User: The target is a thioredoxin family protein from Bacillaceae, possibly just one domain of it, and the binder is an 89-residue minibinder.

Target: MEEVSEKQLHAVLQRDQAVMIYFYTPWCGTCKIAEKMILAAEELSAAPSAYKGNVNLMPEIVQQLKIQSVPCVKIFKEGDCKETIYAFGSIESFINNLKPYIK

Starting binder: SPKIKIEKELLKGLTDEQVERLKRVFKVVAEQAEGMYKEIFEKLANASNEEARKLMKKAFKILRNNMGDPKGRAHYRLFILMLKLKKAQ

Backbone model:
Amino acid sequence: MEEVSEKQLHAVLQRDQAVMIYFYTPWCGTCKIAEKMILAAEELSAAPSAYKGNVNLMPEIVQQLKIQSVPCVKIFKEGDCKETIYAFGSIESFINNLKPYIK
Amino acid sequence: SPKIKIEKELLKGLTDEQVERLKRVFKVVAEQAEGMYKEIFEKLANASNEEARKLMKKAFKILRNNMGDPKGRAHYRLFILMLKLKKAQ
């Protein structure tokens, strides 16, 4: 999963295809669990293109997107935020949330 | 039941790449699982591709036979979902 800076994130969000941004901090244990779930979804070809962003380095994005806690997944399509996920649940429930955005 | 026969067919024709990807997901499932379900998915994740194919047949039977337990039913459904997603590739 590719790391993006705040500047790179603006370019990624403008793509026509759905993109998933995983927001995290390095000292977050629950983020490690969420990251493994995203990687599992990628292995099953059940996720859109995924990127990760360290919110400690993204104060303007955190404010603009109203990110309240980490881990946080946001799914964008054509520049619009379509989903915000804070509670990942099971691998099955997480994959079901991603189904509308695969290819 | 015809549903179980159809689901059993999902075990056939998996490529080595599909099995390798499934094993990486089985590892994640095992890390979140407990008891007998953790043991099942750990064995699947750590096996060679050839042995993993054999173990998936055993896991299918074990999980199906434990569908009376809510955890067993959840792991069976997840196991079938993973196979369906890889076969669609």

Where do they meet?

Advisor: Binder helices 2 and 5 lie against a largely helical site, where the target's nonpolar Ala40, Leu44, Ile91 and Ile95 sit among its charged Lys36, Glu43 and Glu92. Every structure and outcome here comes from a computer prediction, with nothing measured in a lab.

User: What does the binder mutant Val28→Pro + Glu31→Asp + Gln32→Asn + Met82→Lys do?

Advisor: Val28 rests on target Lys36, Ala40 and Ile91, Glu31 pairs with that lysine, Gln32 touches that isoleucine, and Met82 meets target Leu44. The mutant ranks far worse, with no reliable placement. Proline may disturb the helix, and lysine suits a leucine partner poorly.

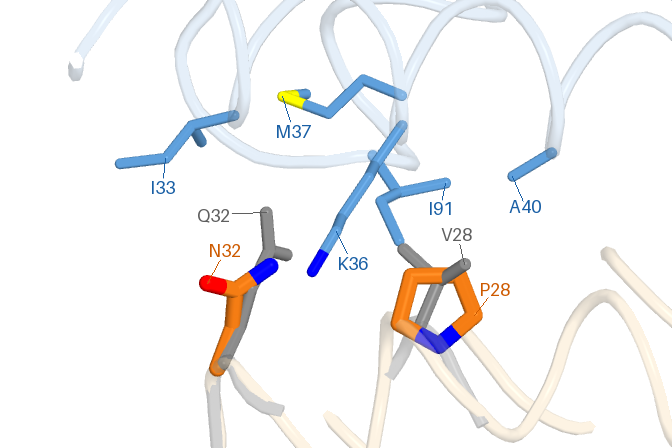
Val28→Pro and Gln32→Asn overlaid on the earlier pose near target Ala40 and Ile91, with old side chains gray, new ones orange and target residues blue. These views use one predicted model apiece and draw its polar contacts as dashes; the text follows the consensus of the predictions, so the two can differ.

User: And Val29→Ala + Arg77→Asn?

Advisor: Val29 grazes target Ile91, and Arg77 grazes target Glu92. Computed binding drops sharply and the pose becomes uncertain, which such faint contacts don't explain.

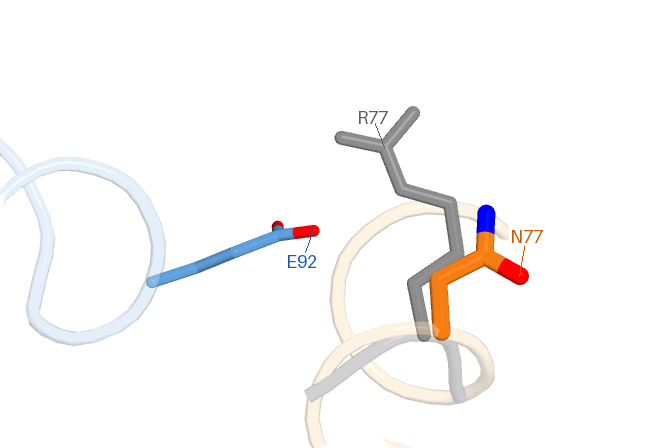
Arg77→Asn overlaid on the earlier pose near target Glu92.

User: What about Val25→Trp + Val29→Tyr + Arg77→His + Gln89→Asn?

Advisor: Besides those two faint contacts, this changes Val25, nestled against target Ala40, Glu43 and Leu44, and Gln89, on target Ser45. It ranks far worse and finds no dependable pose. The aromatic rings probably need more room than the valines leave.

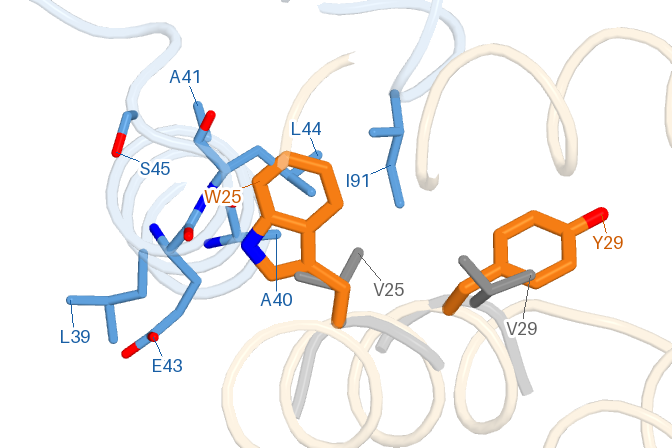
Val25→Trp and Val29→Tyr overlaid on the earlier pose near target Ala40, Leu44 and Ile91.

User: Gln32→Met + Arg73→Ala?

Advisor: Gln32 touches only target Ile91, and Arg73 has no lasting contact. This mutant ranks far better and becomes the working design. Met32 reaches target Ile33 and Met37 as well as Ile91, while Ala73 makes no contact. A flexible, nonpolar chain plausibly suits that greasy patch better than an amide, though the swaps come together.

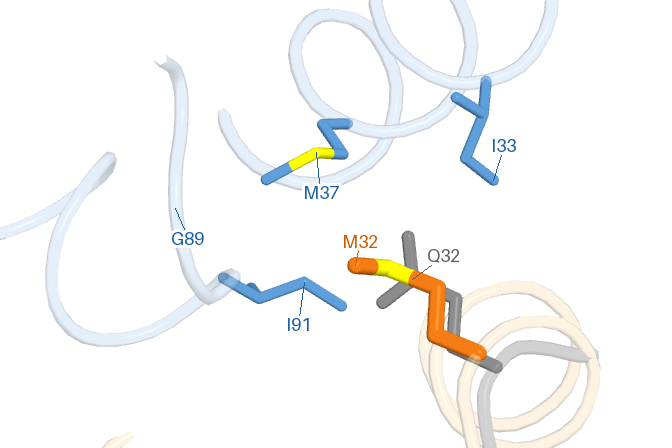
Gln32→Met beside target Ile33, Met37 and Ile91.

User: How does Val25→Asn + Val28→Tyr + Glu31→Ile + Leu78→Ala fare?

Advisor: The valines flank target Ala40, Glu31 bridges to target Lys36, and Leu78 covers target Ile91 and Glu92. Predicted binding is much weaker, with no settled pose. Added polarity, crowding, a missing charge and lost packing could each contribute.

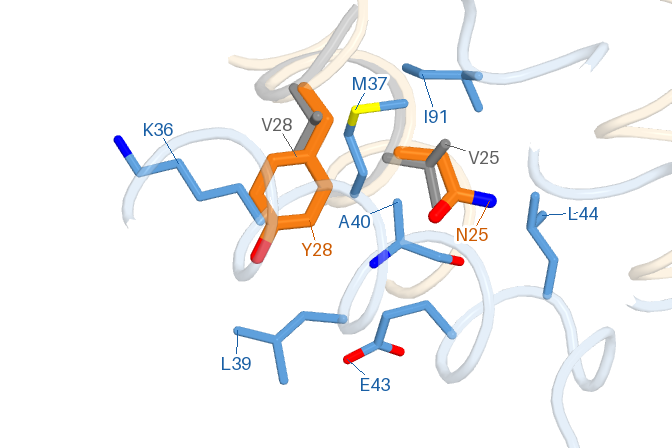
Val28→Tyr and Val25→Asn overlaid on the earlier pose near target Lys36, Ala40 and Leu44.

User: And Met32→Gln + Asn65→Glu?

Advisor: Met32 spans target Ile33, Met37 and Ile91, while Asn65 has no steady partner. The mutant ranks far worse. Gln32 keeps only the Ile91 contact, and packing loosens at binder Glu31, Leu78 and Lys86. This strengthens the case for methionine, although Glu65, also without contacts, could play a part.

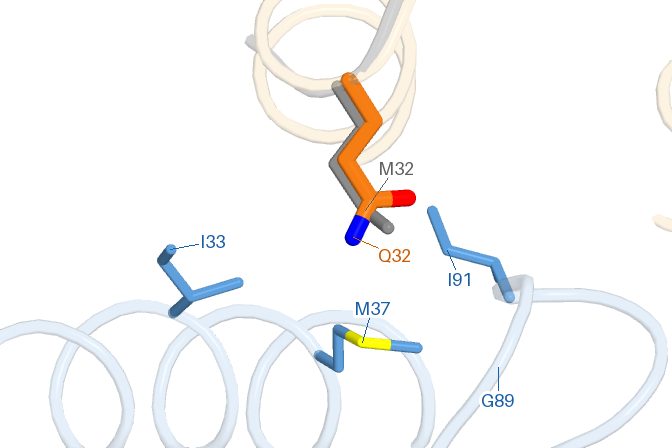
Met32→Gln beside target Ile33, Met37 and Ile91.

User: What happens with Leu22→Ile + Glu31→Asp + Leu81→Phe + Gln89→Met?

Advisor: Leu22 brushes target Leu44, Glu31 leans on and pairs with target Lys36, Leu81 meets target Glu92, and Gln89 hydrogen-bonds to target Ser45. Computed binding goes down. Phe81 adds contact with target Ile95, but Asp31 keeps only the salt bridge, Met89 loses the hydrogen bond, and binder Met32 and Leu78 each shed a contact. The losses apparently outweigh the gain.

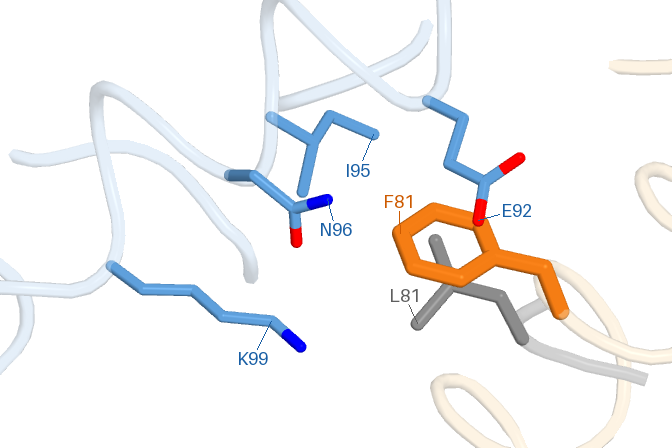
Leu81→Phe beside target Glu92 and Ile95.

User: Val25→Ala + Leu81→Val + Leu85→Lys + Gln89→Tyr?

Advisor: Val25 and Leu85 share target Leu44, with Leu85 also on target Ile95; Leu81 and Gln89 meet target Glu92 and Ser45. It ranks far worse and cannot be placed reliably. Shrinking two nonpolar side chains and charging a third likely undermines the hydrophobic contact.

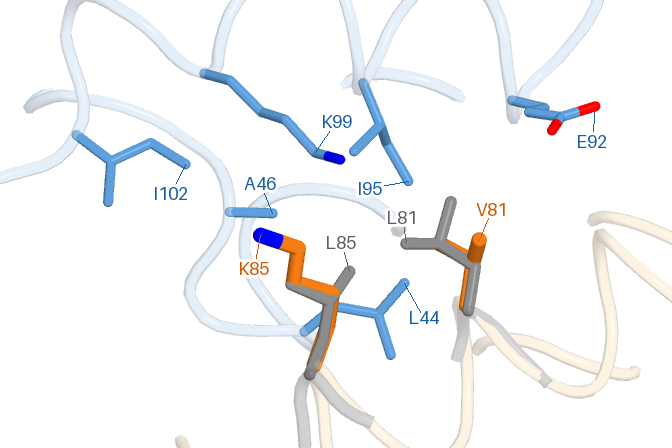
Leu85→Lys and Leu81→Val overlaid on the earlier pose near target Leu44, Glu92 and Ile95.

User: What about Glu34→Ser + Met36→Ile + Glu42→Thr + Phe79→Leu?

Advisor: None of these binder residues touches the target consistently. The mutant ranks better and is the new working design. The replacements make no steady contacts either, but binder Leu81 now reaches target Ile95. The helices may settle differently, though the contacts leave the cause unclear.

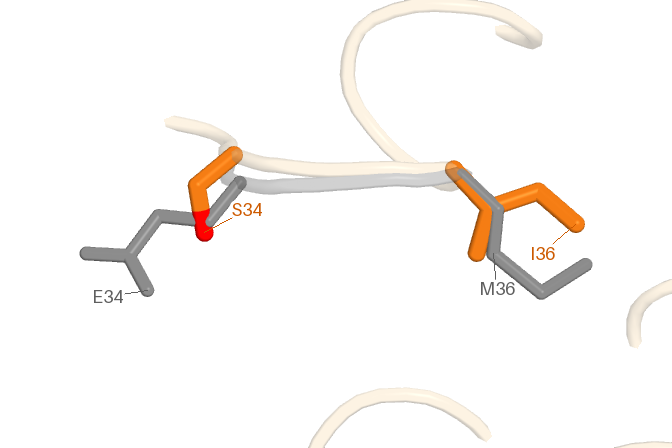
Glu34→Ser and Met36→Ile, with no target residue close enough to draw.

User: And Lys27→Pro + Glu50→Asp + Lys86→Ile + Gln89→Asp?

Advisor: Lys27 and Glu50 lack steady partners, Lys86 hydrogen-bonds to the backbone of target Glu43, and Gln89 to target Ser45. This mutant is predicted to bind more tightly and takes over as the working design. Ile86 lies against target Leu44, and Asp89 keeps the serine bond. Binder Arg21 trades its salt bridge with target Glu43 for hydrogen bonds to that residue's backbone and to Ser45. Binder Glu31 gains target Ile33, while binder Leu81 loses target Ile95. Nonpolar packing beside a rearranged polar edge may explain the gain.

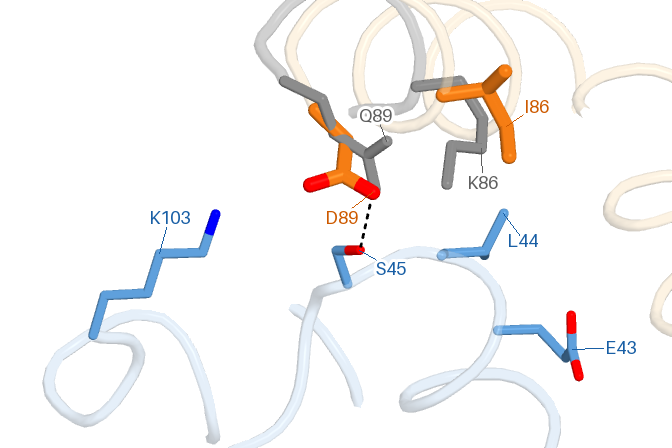
Lys86→Ile and Gln89→Asp beside target Glu43, Leu44 and Ser45.

User: Arg21→Lys + Val25→Asp?

Advisor: Arg21 makes those two hydrogen bonds, and Val25 sits against target Ala40, Glu43 and Leu44. Computed binding falls steeply, leaving no trustworthy pose. Aspartate would bury a charge beside an acidic target residue, and lysine offers fewer hydrogen-bond donors than arginine.

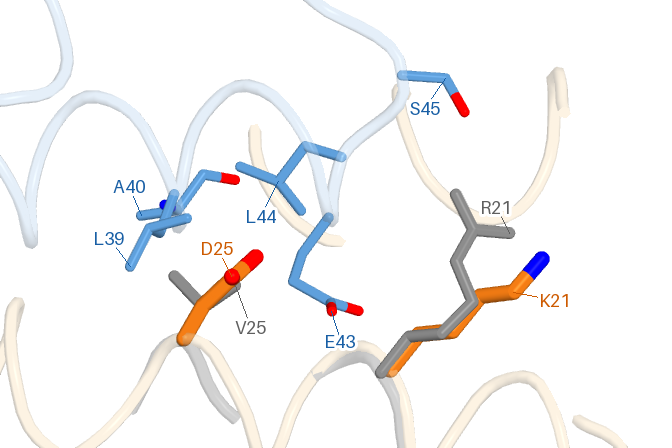
Val25→Asp and Arg21→Lys overlaid on the earlier pose near target Ala40, Glu43 and Ser45.

User: How about Ala74→Tyr + Arg77→Glu + Leu78→Ala + Asp89→Ser?

Advisor: Ala74 skims target Glu92, Arg77 now forms a salt bridge with it, Leu78 covers it and target Ile91, and Asp89 bonds to target Ser45. The mutant ranks worse. Tyr74 hydrogen-bonds to target Ser90 and the backbone of target Ile91, but the salt bridge and Ser45 bond disappear, and binder positions 29, 32 and 78 all lose their packing on Ile91. The new bonds seem insufficient compensation.

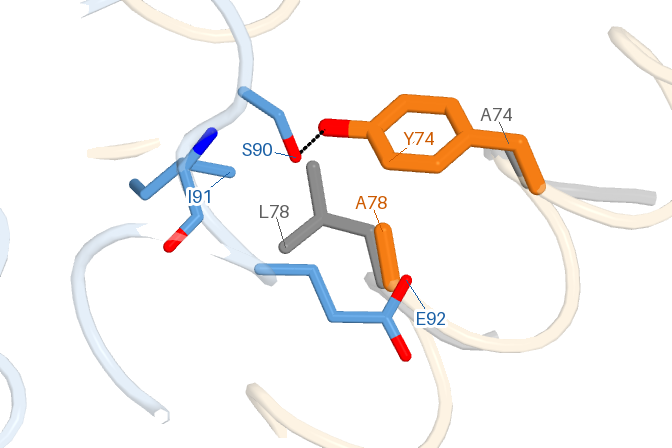
Ala74→Tyr and Leu78→Ala beside target Ser90, Ile91 and Glu92.

User: Glu31→Ser + Arg77→Lys?

Advisor: Glu31 touches target Ile33 and pairs with target Lys36; Arg77 pairs with target Glu92. Predicted binding is weaker. Ser31 reaches nothing, Lys77 only grazes its partner, and binder Met32 slips off target Ile33. Both salt bridges go, suggesting that reach matters along with charge.

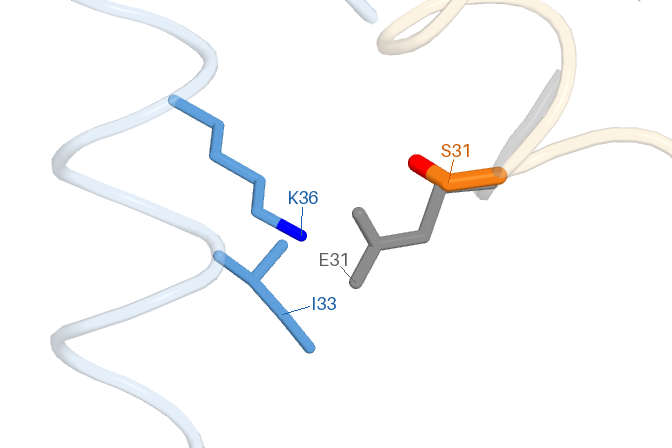
Glu31→Ser beside target Ile33 and Lys36.

User: And Leu78→His + Asp89→Tyr?

Advisor: Leu78 lies over target Ile91 and Glu92, and Asp89 hydrogen-bonds to target Ser45. This ranks far worse. Tyr89 touches the serine without bonding, and His78 loses target Ile91, as do binder Val29 and Met32. Leu78 may hold that nonpolar cluster together.

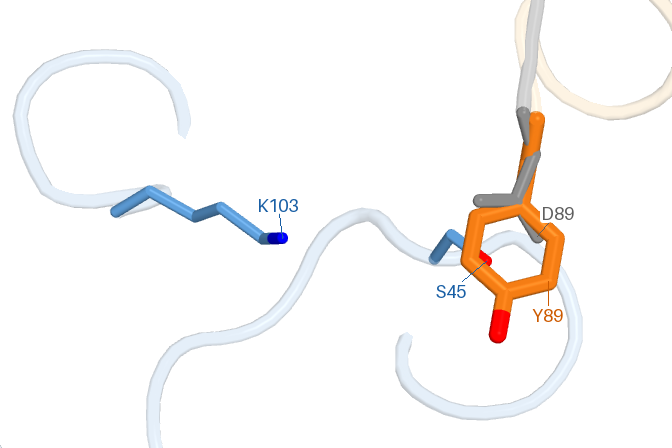
Asp89→Tyr beside target Ser45 and Lys103.

User: What does Arg21→Tyr + Val28→Asp + Glu31→Leu + Ala74→Trp do?

Advisor: Arg21 bonds to target Glu43 and Ser45, Val28 fits among target Lys36, Met37, Ala40 and Ile91, Glu31 pairs with that lysine, and Ala74 skims target Glu92. Computed binding goes far down, and no clear pose emerges. Burying aspartate while giving up polar partners is a likely cause.

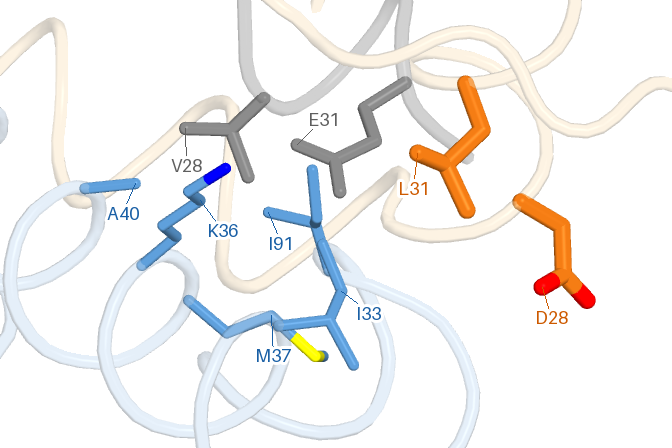
Val28→Asp and Glu31→Leu overlaid on the earlier pose near target Lys36, Met37 and Ile91.

User: Arg21→Ala + Arg24→His + Glu31→Ile + Arg77→Pro?

Advisor: Arg21 and Arg24 engage target Glu43, while Glu31 and Arg77 pair with target Lys36 and Glu92. The mutant ranks far worse, its placement uncertain. It removes the charges behind these salt bridges, and proline may also bend helix 5.

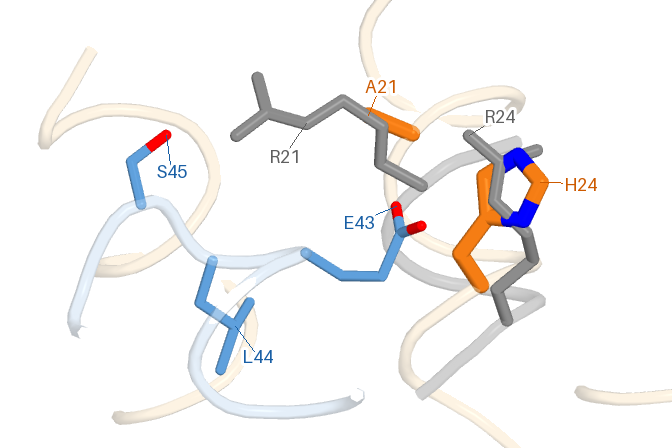
Arg21→Ala and Arg24→His overlaid on the earlier pose near target Glu43 and Ser45.

User: What about Thr42→Lys + Ala73→Arg + Arg77→Glu + Met82→Ile?

Advisor: Thr42 and Ala73 have no steady contacts, Arg77 bridges to target Glu92, and Met82 rests on target Leu44. It is predicted to bind more weakly. Ile82 keeps the leucine contact, but Glu77 puts a negative charge near target Glu92, probably replacing attraction with repulsion.

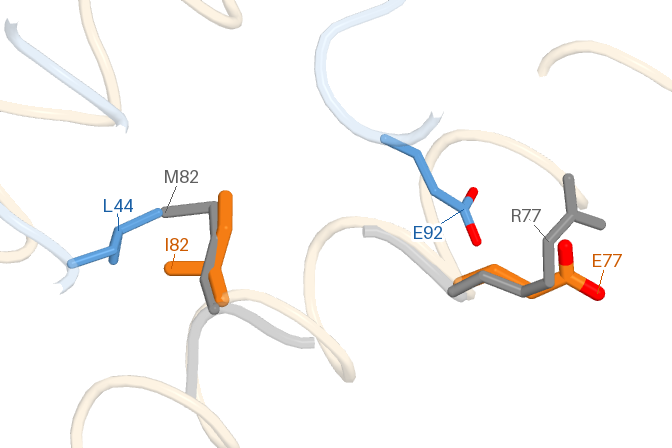
Arg77→Glu and Met82→Ile beside target Glu92 and Leu44.

User: And Val28→Ile + Arg77→Lys + Leu81→Ile + Ile86→Val?

Advisor: Val28 meets target Lys36, Met37, Ala40 and Ile91, Arg77 and Leu81 meet target Glu92, and Ile86 meets target Leu44. The mutant ranks worse. Ile28 loses the methionine and isoleucine, Lys77 forms no salt bridge, and Val86 only brushes the leucine. Binder Val29, Leu85 and Asp89 also lose packing, so even conservative swaps appear to disturb the fit.

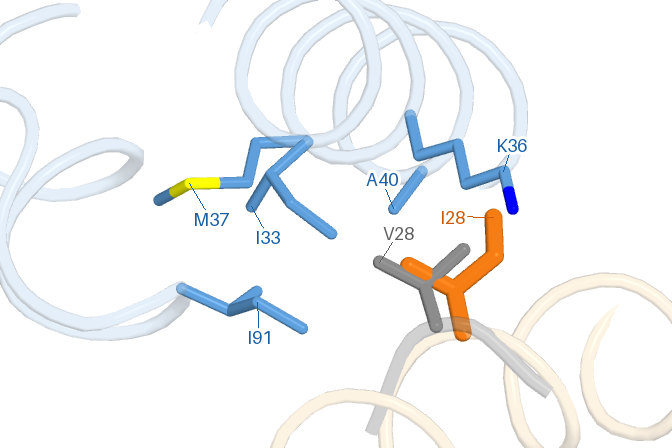
Val28→Ile beside target Lys36, Met37, Ala40 and Ile91.

User: Which design comes out best?

Advisor: The working design carrying Gln32→Met + Arg73→Ala, then Glu34→Ser + Met36→Ile + Glu42→Thr + Phe79→Leu, then Lys27→Pro + Glu50→Asp + Lys86→Ile + Gln89→Asp. It ranks far better than the start, with a confidently predicted interface.

Final binder: SPKIKIEKELLKGLTDEQVERLKRVFPVVAEMASGIYKEIFTKLANASNDEARKLMKKAFKILRNNMGDPKGAAHYRLLILMLKLIKAD

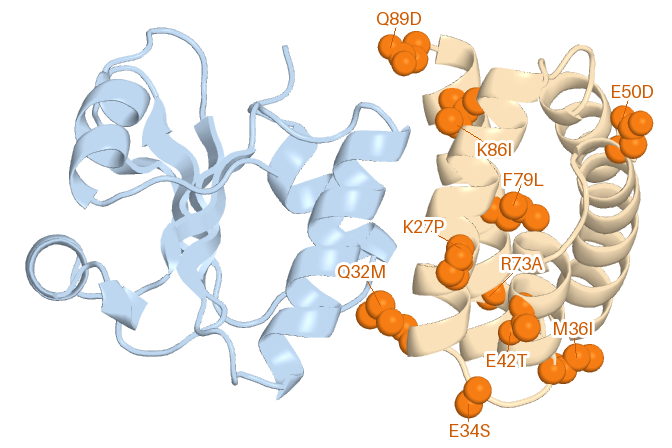
The final complex, target pale blue and binder pale orange, with side chains that differ from the start as orange spheres.

User: So what does this target want from a binder?

Advisor: The predictions favor a snug nonpolar center, though swaps always come in groups, so single positions remain inferences. That means compact valines at binder 25, 28 and 29, methionine at 32 reaching target Ile33, Met37 and Ile91, leucines at 78 and 81 over target Ile91 and Glu92, and binder Met82, Leu85 and Ile86 around target Leu44.

At the rim, they favor binder Arg21, Arg24 and Asp89 facing target Glu43 and Ser45, binder Glu31 opposite target Lys36, and binder Arg77 opposite target Glu92. They disfavor charges in the nonpolar center, aromatic rings in place of the valines, a smaller or polar residue at 78, and shortening or reversing the salt-bridge partners.